# Nanobody swaps against a bacterial cupin

The target is a bacterial cupin type-2 domain-containing protein.

Target sequence: MILDFNKMPTLKWANFRGGEKDTVVRMYKDTDNRIMFMKLEPGASIGYHRHEDCSEIMYILQGVASAVYDGVEEELQAGMCGYCPKGHSHGMANKGEEDLVFFSVVSEHGAPGGAQEERSRVQNADENKKKKGDTL

Starting nanobody, numbered sequentially rather than by an antibody scheme: QVQLVETGGGLVQPGGSLKLSCAASGSVDEIYIMGWYRQAPGKQRELVATMQLGGITYSEDSVKGRFTISRDNAKNTVYLQMNSLKPEDTAVYYCNAEPLTDPDINYWGQGTQVTVSS

This is the structural model for those sequences.
Amino acid sequence: MILDFNKMPTLKWANFRGGEKDTVVRMYKDTDNRIMFMKLEPGASIGYHRHEDCSEIMYILQGVASAVYDGVEEELQAGMCGYCPKGHSHGMANKGEEDLVFFSVVSEHGAPGGAQEERSRVQNADENKKKKGDTL
Amino acid sequence: QVQLVETGGGLVQPGGSLKLSCAASGSVDEIYIMGWYRQAPGKQRELVATMQLGGITYSEDSVKGRFTISRDNAKNTVYLQMNSLKPEDTAVYYCNAEPLTDPDINYWGQGTQVTVSS
Repeated sequence: MILDFNKMPTLKWANFRGGEKDTVVRMYKDTDNRIMFMKLEPGASIGYHRHEDCSEIMYILQGVASAVYDGVEEELQAGMCGYCPKGHSHGMANKGEEDLVFFSVVSEHGAPGGAQEERSRVQNADENKKKKGDTL
Repeated sequence: QVQLVETGGGLVQPGGSLKLSCAASGSVDEIYIMGWYRQAPGKQRELVATMQLGGITYSEDSVKGRFTISRDNAKNTVYLQMNSLKPEDTAVYYCNAEPLTDPDINYWGQGTQVTVSS
């Protein structure tokens, strides 16, 4: 099966996970995976959040990600892969001058149909993530 | 907000057919994915089939070749054509919609019972 992101509609997720500006996304989703081609313009970010019943990989194609993993700051350059295992927390920001472009897979490890709602509820209830998101 | 209403559930014999409908109302222009989940007694809710904006579809392996998802854009309605029904297909079937704006927000219908009696 071929996923051609160039043929997918472009999504814009405003303030994703409590971050800044838009996360630009092209996405395929099934039971097991959310498979995404993603972009953050300069100053955009994905807020700090916990993965309860999933894990995420993020392979950097262009630019530099200013990331946080379990409270520890990380820098991801093109060719690096960020990994957030199930039960861990992360976020990332584009603090650079060029677009941050990455490939991402969120792999489901929990009950079918419930895992993404669980993440959303946890993310929306954590006021501390908004403060940390501003530093990422 | 998006509201979802399912119709078309019922009792059918093994090998029979049903067509489920899910009509969306409200902020329908924000919908990216529509689809069907099912929940059998004592089991967790499982994905059955989805249709993304742009026409990409997914179906679980257990229903491939038997179930077909389709959409009437003029009515903001998705359908699930269920053929060759088996007792294992007995469940409450839920319509689901995901918005363009946040992948973690889901809208759910109330569910419609499908019973395949042996």

All structures and binding effects here come from computation, not from experiment.

## Step 1: L53I

The binder's L53, in CDR2, rests against the target's P9. Can isoleucine do the same job?

Predicted affinity falls, and the variant cannot be placed reliably on the target. Branching nearer the backbone may suit this loop poorly. The starting design remains the current lead.

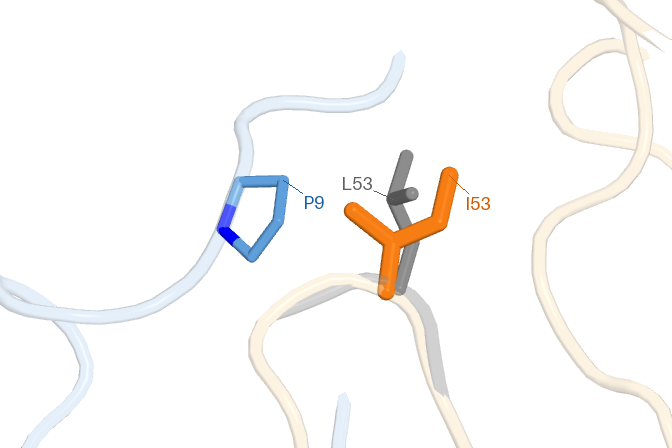
L53I near target P9, with the variant laid onto the earlier pose; the old side chain is gray, the new one orange and target residues blue. Each close-up shows one of several predicted models, with close polar atoms joined by dashes; a bond that most other predictions lack is treated as absent in the text.

## Step 2: N106Y

N106, in the binder's CDR3, has no lasting contact with the target. What does tyrosine bring?

Predicted affinity holds level, so the swap is not kept. Y106 hydrogen-bonds to target K29 and leans on R119, while binder I105 reaches target K129. The binder also moves, which may offset these additions.

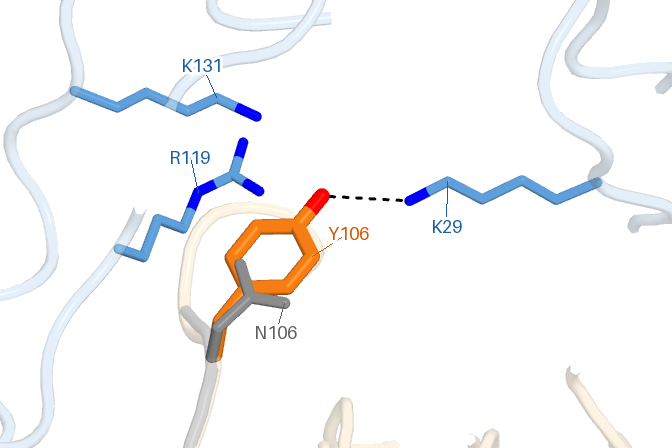
N106Y with target K29, R119 and K131, the old binder laid onto the new pose.

## Step 3: N106E

How does a negative charge fare in place of the same unengaged N106?

It scores about even with the current lead and is set aside. Glutamate could pair with an arginine, but it only grazes target R119.

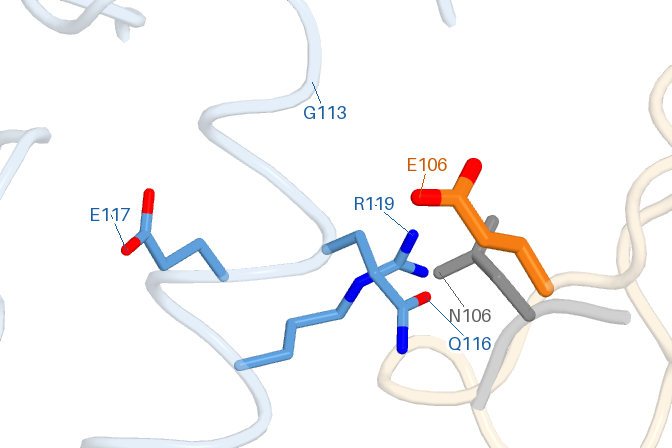
N106E with target G113, Q116, E117 and R119.

## Step 4: N106H

And what if binder N106, with no steady partner, becomes histidine?

Predicted affinity rises, making this the current lead. The binder resettles, with H106 just brushing target K29. Contacts do not explain the gain, since tyrosine engaged more fully to no benefit.

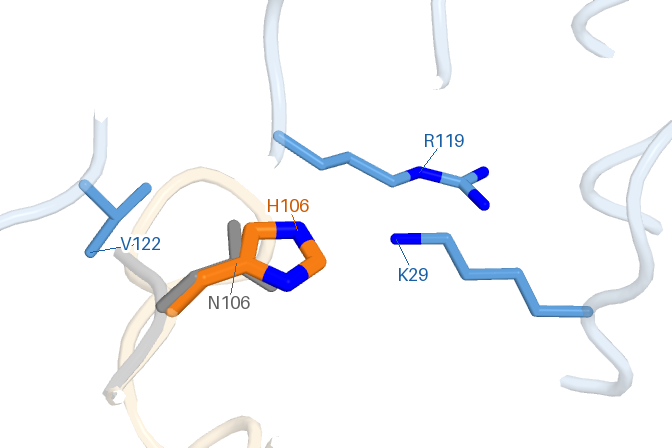
N106H with target K29, R119 and V122, the old binder laid onto the new pose.

## Step 5: P103I

The binder's P103, in CDR3, lies against the target's aromatic W13 and F16. What happens with isoleucine?

The variant is inferior by the score. I103 meets target W13, M27 and R34 and forms a backbone hydrogen bond to K29, but leaves F16. Binder I105 also loses target K131. Proline's rigid ring probably helps shape the loop.

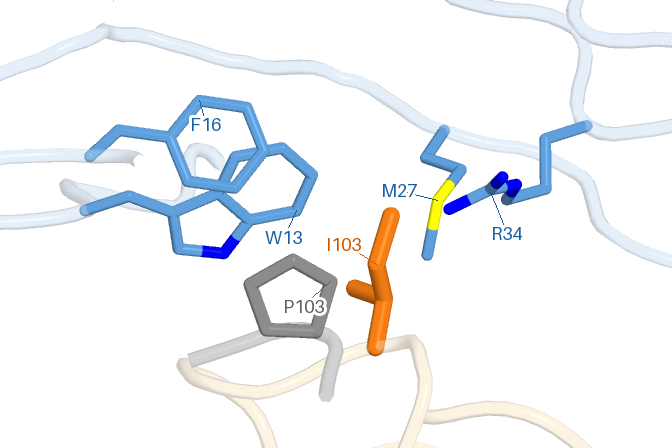
P103I with target W13, F16, M27 and R34.

## Step 6: Y32F

In CDR1, binder Y32 sits against target P9, L11 and M27 and hydrogen-bonds to the M27 backbone. What does removing its hydroxyl do?

Y32F scores above the current lead and replaces it. F32 keeps L11 and M27 but gives up P9 and the hydrogen bond. As the binder shifts, its Q44 gains target P112 and its I105 leaves K131. This greasy patch may prefer a wholly nonpolar ring.

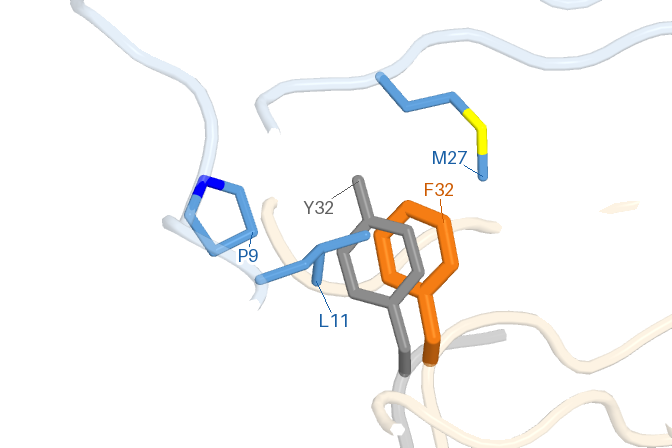
Y32F with target P9, L11 and M27.

## Step 7: T101N

Binder T101, in CDR3, skims the target's K12 and W13. Does asparagine change anything?

Predicted affinity drops, so threonine stays. N101 makes the same faint contacts from an altered pose, which leaves the loss unexplained.

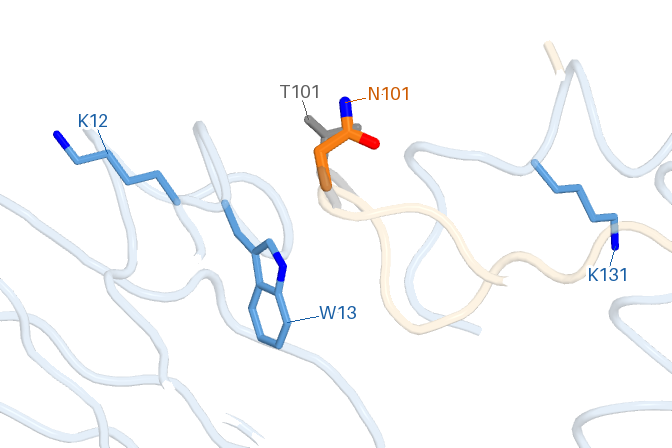
T101N with target K12, W13 and K131.

## Step 8: D102V

Next along CDR3, D102 only grazes target W13. How does hydrophobic valine compare?

It scores far below the current lead, and no dependable binding arrangement emerges. Aspartate often stabilizes turns, so it may matter more to the loop's shape than to direct contact.

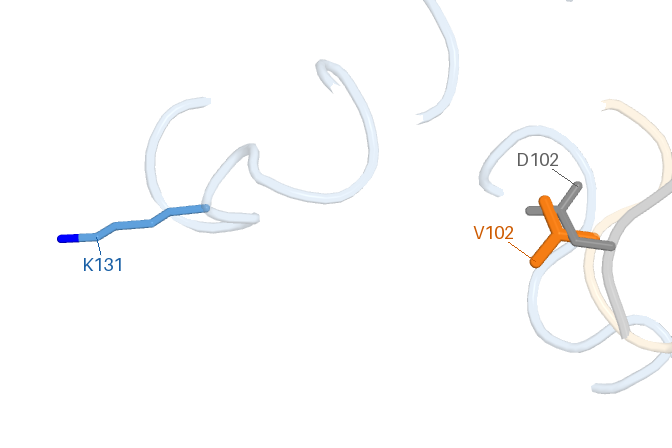
D102V with target K131.

## Step 9: P103D

Binder P103 still nestles against target W13 and F16. What about aspartate here?

Predicted affinity falls. D103 finds no steady partner, binder D104 loses its salt bridge to target R17, and binder Q44 leaves P112. As with isoleucine, losing proline probably unsettles the loop, and a charge is a poor match for an aromatic surface.

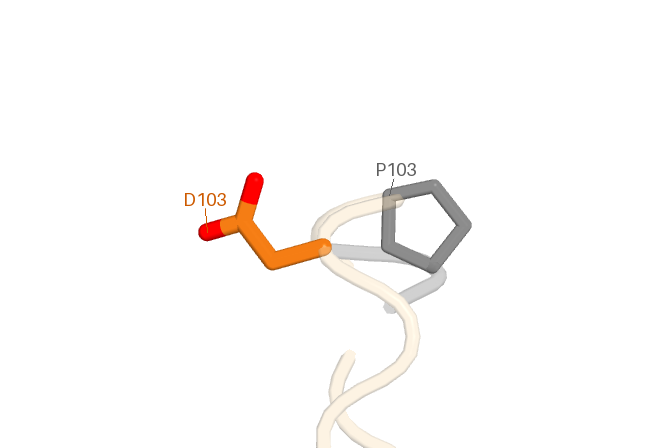
P103D, with the old binder laid onto the new pose and no target residue close enough to draw.

## Step 10: F32M

The binder's F32 covers target L11 and M27. Can flexible, nonpolar methionine stand in?

F32M is far inferior by the score, and its placement on the target is uncertain. Hydrophobicity alone seems insufficient; a flat, rigid ring may be needed.

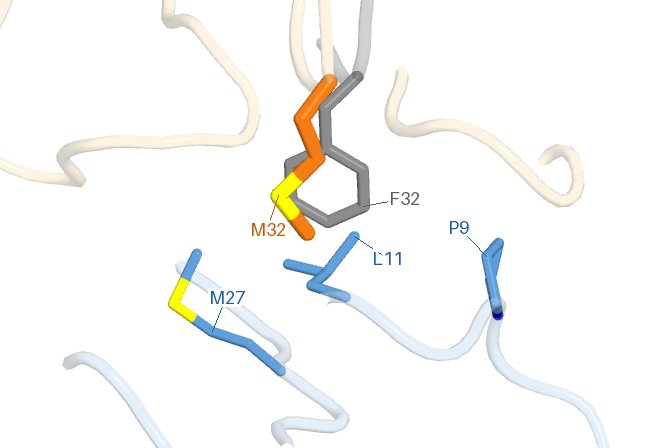
F32M with target P9, L11 and M27.

## Step 11: L100A

In the current lead, CDR3's L100 holds target W13 through a backbone hydrogen bond. What follows from trimming it to alanine?

Predicted affinity rises, and the swap is carried forward. A100 only lightly touches target L11, K12 and W13. Elsewhere, binder Y58 gains target T31 while Q44 loses P112. The benefit may come from how the whole binder reseats.

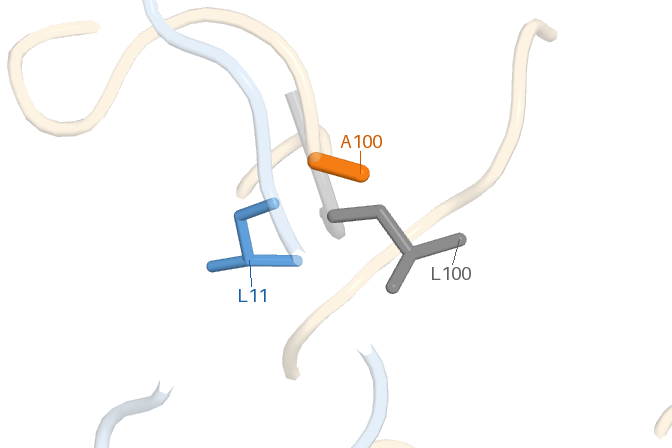
L100A with target L11.

## Step 12: D29E

The binder's D29, in CDR1, makes no regular target contact. Does a longer acid matter?

Predicted affinity is essentially unchanged, and aspartate stays. E29 finds no partner either, which likely explains the tie.

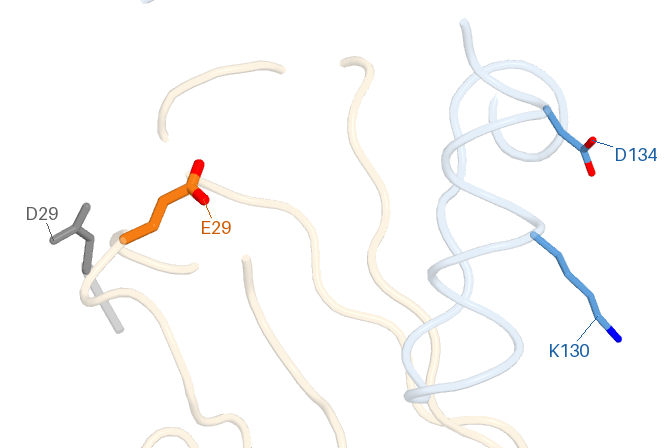
D29E with target K130 and D134.

## Step 13: I33L

Binder I33, in CDR1, presses against target K29. How does its isomer leucine do?

The two score alike, so isoleucine remains. L33 makes only glancing contact with K29, suggesting that a snug fit here is not critical.

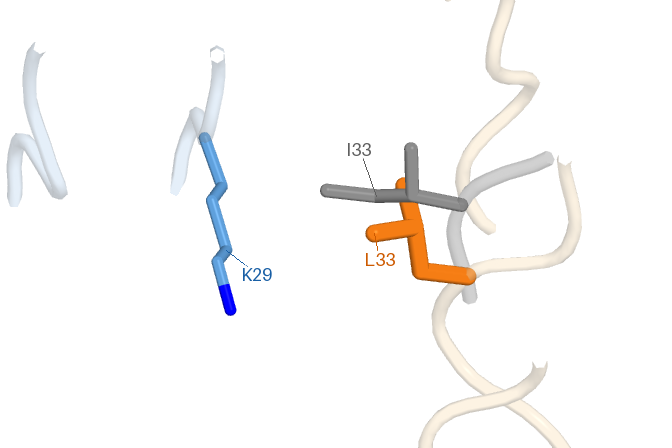
I33L with target K29.

## Step 14: F32L

With binder F32 still against target L11 and M27, what does leucine offer?

Predicted affinity falls sharply. L32 keeps L11 but loses M27, and binder Y58 slips off target T31. Together with methionine's result, this suggests that an aromatic ring spans the patch best.

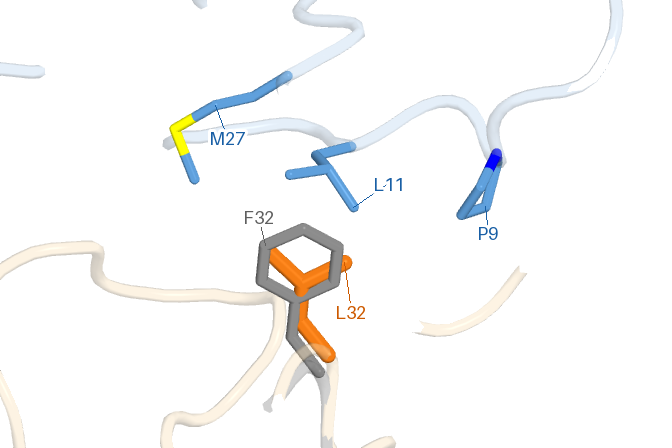
F32L with target P9, L11 and M27.

## Step 15: S27P

S27, in the binder's CDR1, has no settled target contact. What does stiffening it with proline do?

The variant ties with the current lead and is not adopted. P27 is equally unengaged, and binder Y58 loses target T31 at no evident cost.

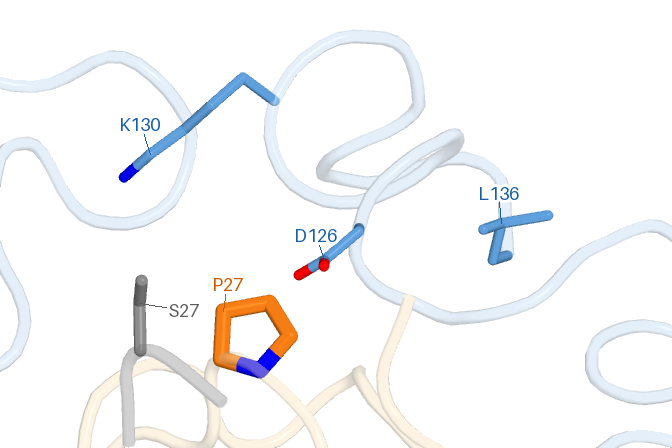
S27P with target D126, K130 and L136.

## Step 16: A100K

Binder A100 brushes target L11, K12 and W13. How does long, charged lysine compare?

Predicted affinity stays level, so alanine is retained. K100 lies along L11 and restores the backbone hydrogen bond to W13. Small size alone therefore seems not to explain alanine's advantage over leucine.

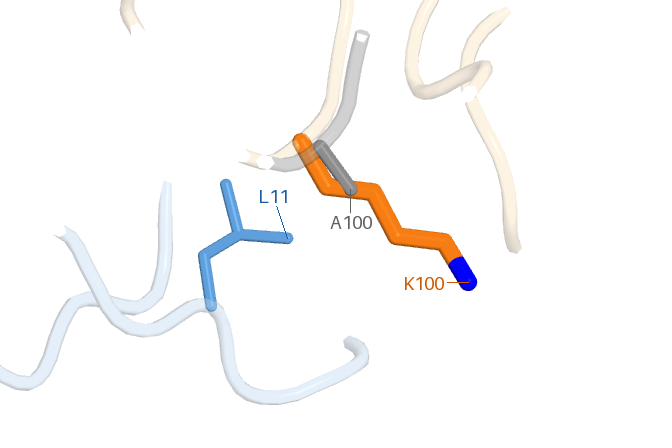
A100K with target L11.

## The resulting design

The best design combines Y32F, L100A and N106H. Its predicted affinity is far above that of the start, though the modelled interface is only moderately certain.

Final sequence: QVQLVETGGGLVQPGGSLKLSCAASGSVDEIFIMGWYRQAPGKQRELVATMQLGGITYSEDSVKGRFTISRDNAKNTVYLQMNSLKPEDTAVYYCNAEPATDPDIHYWGQGTQVTVSS

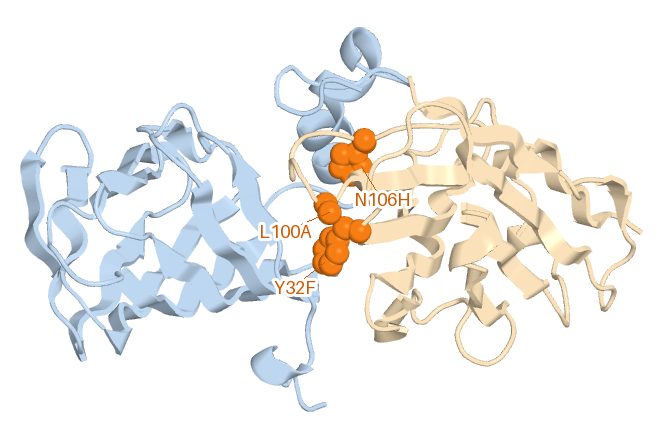
The whole final complex, with the target pale blue, the binder pale orange and side chains that differ from the start as orange spheres.

## What this target wants

The predictions favor an aromatic ring at binder position 32, ideally phenylalanine, over target L11 and M27. In CDR3, they favor P103 against target W13 and F16, preceded by T101 and D102. Alanine or lysine suits position 100, and histidine does best at 106, for reasons the contacts leave open.

Other modelled contacts were never tested by a swap. The binder's acidic E98 and D104 pair with target K29 and R17. In CDR2, Q52 hydrogen-bonds to the backbone of target M27 and K29, nonpolar I56 meets M8 and Y28, and Y58 meets D30 and T31. From the framework, L47 touches target T31, while Y37, R45 and W108 meet the helical Q116, E117 and S120.

The predictions argue against methionine or leucine at 32, valine at 102, isoleucine at 53, asparagine at 101 and replacing P103. Swaps tried at 27, 29 and 33 make little difference, and added contacts alone are a poor guide to predicted affinity.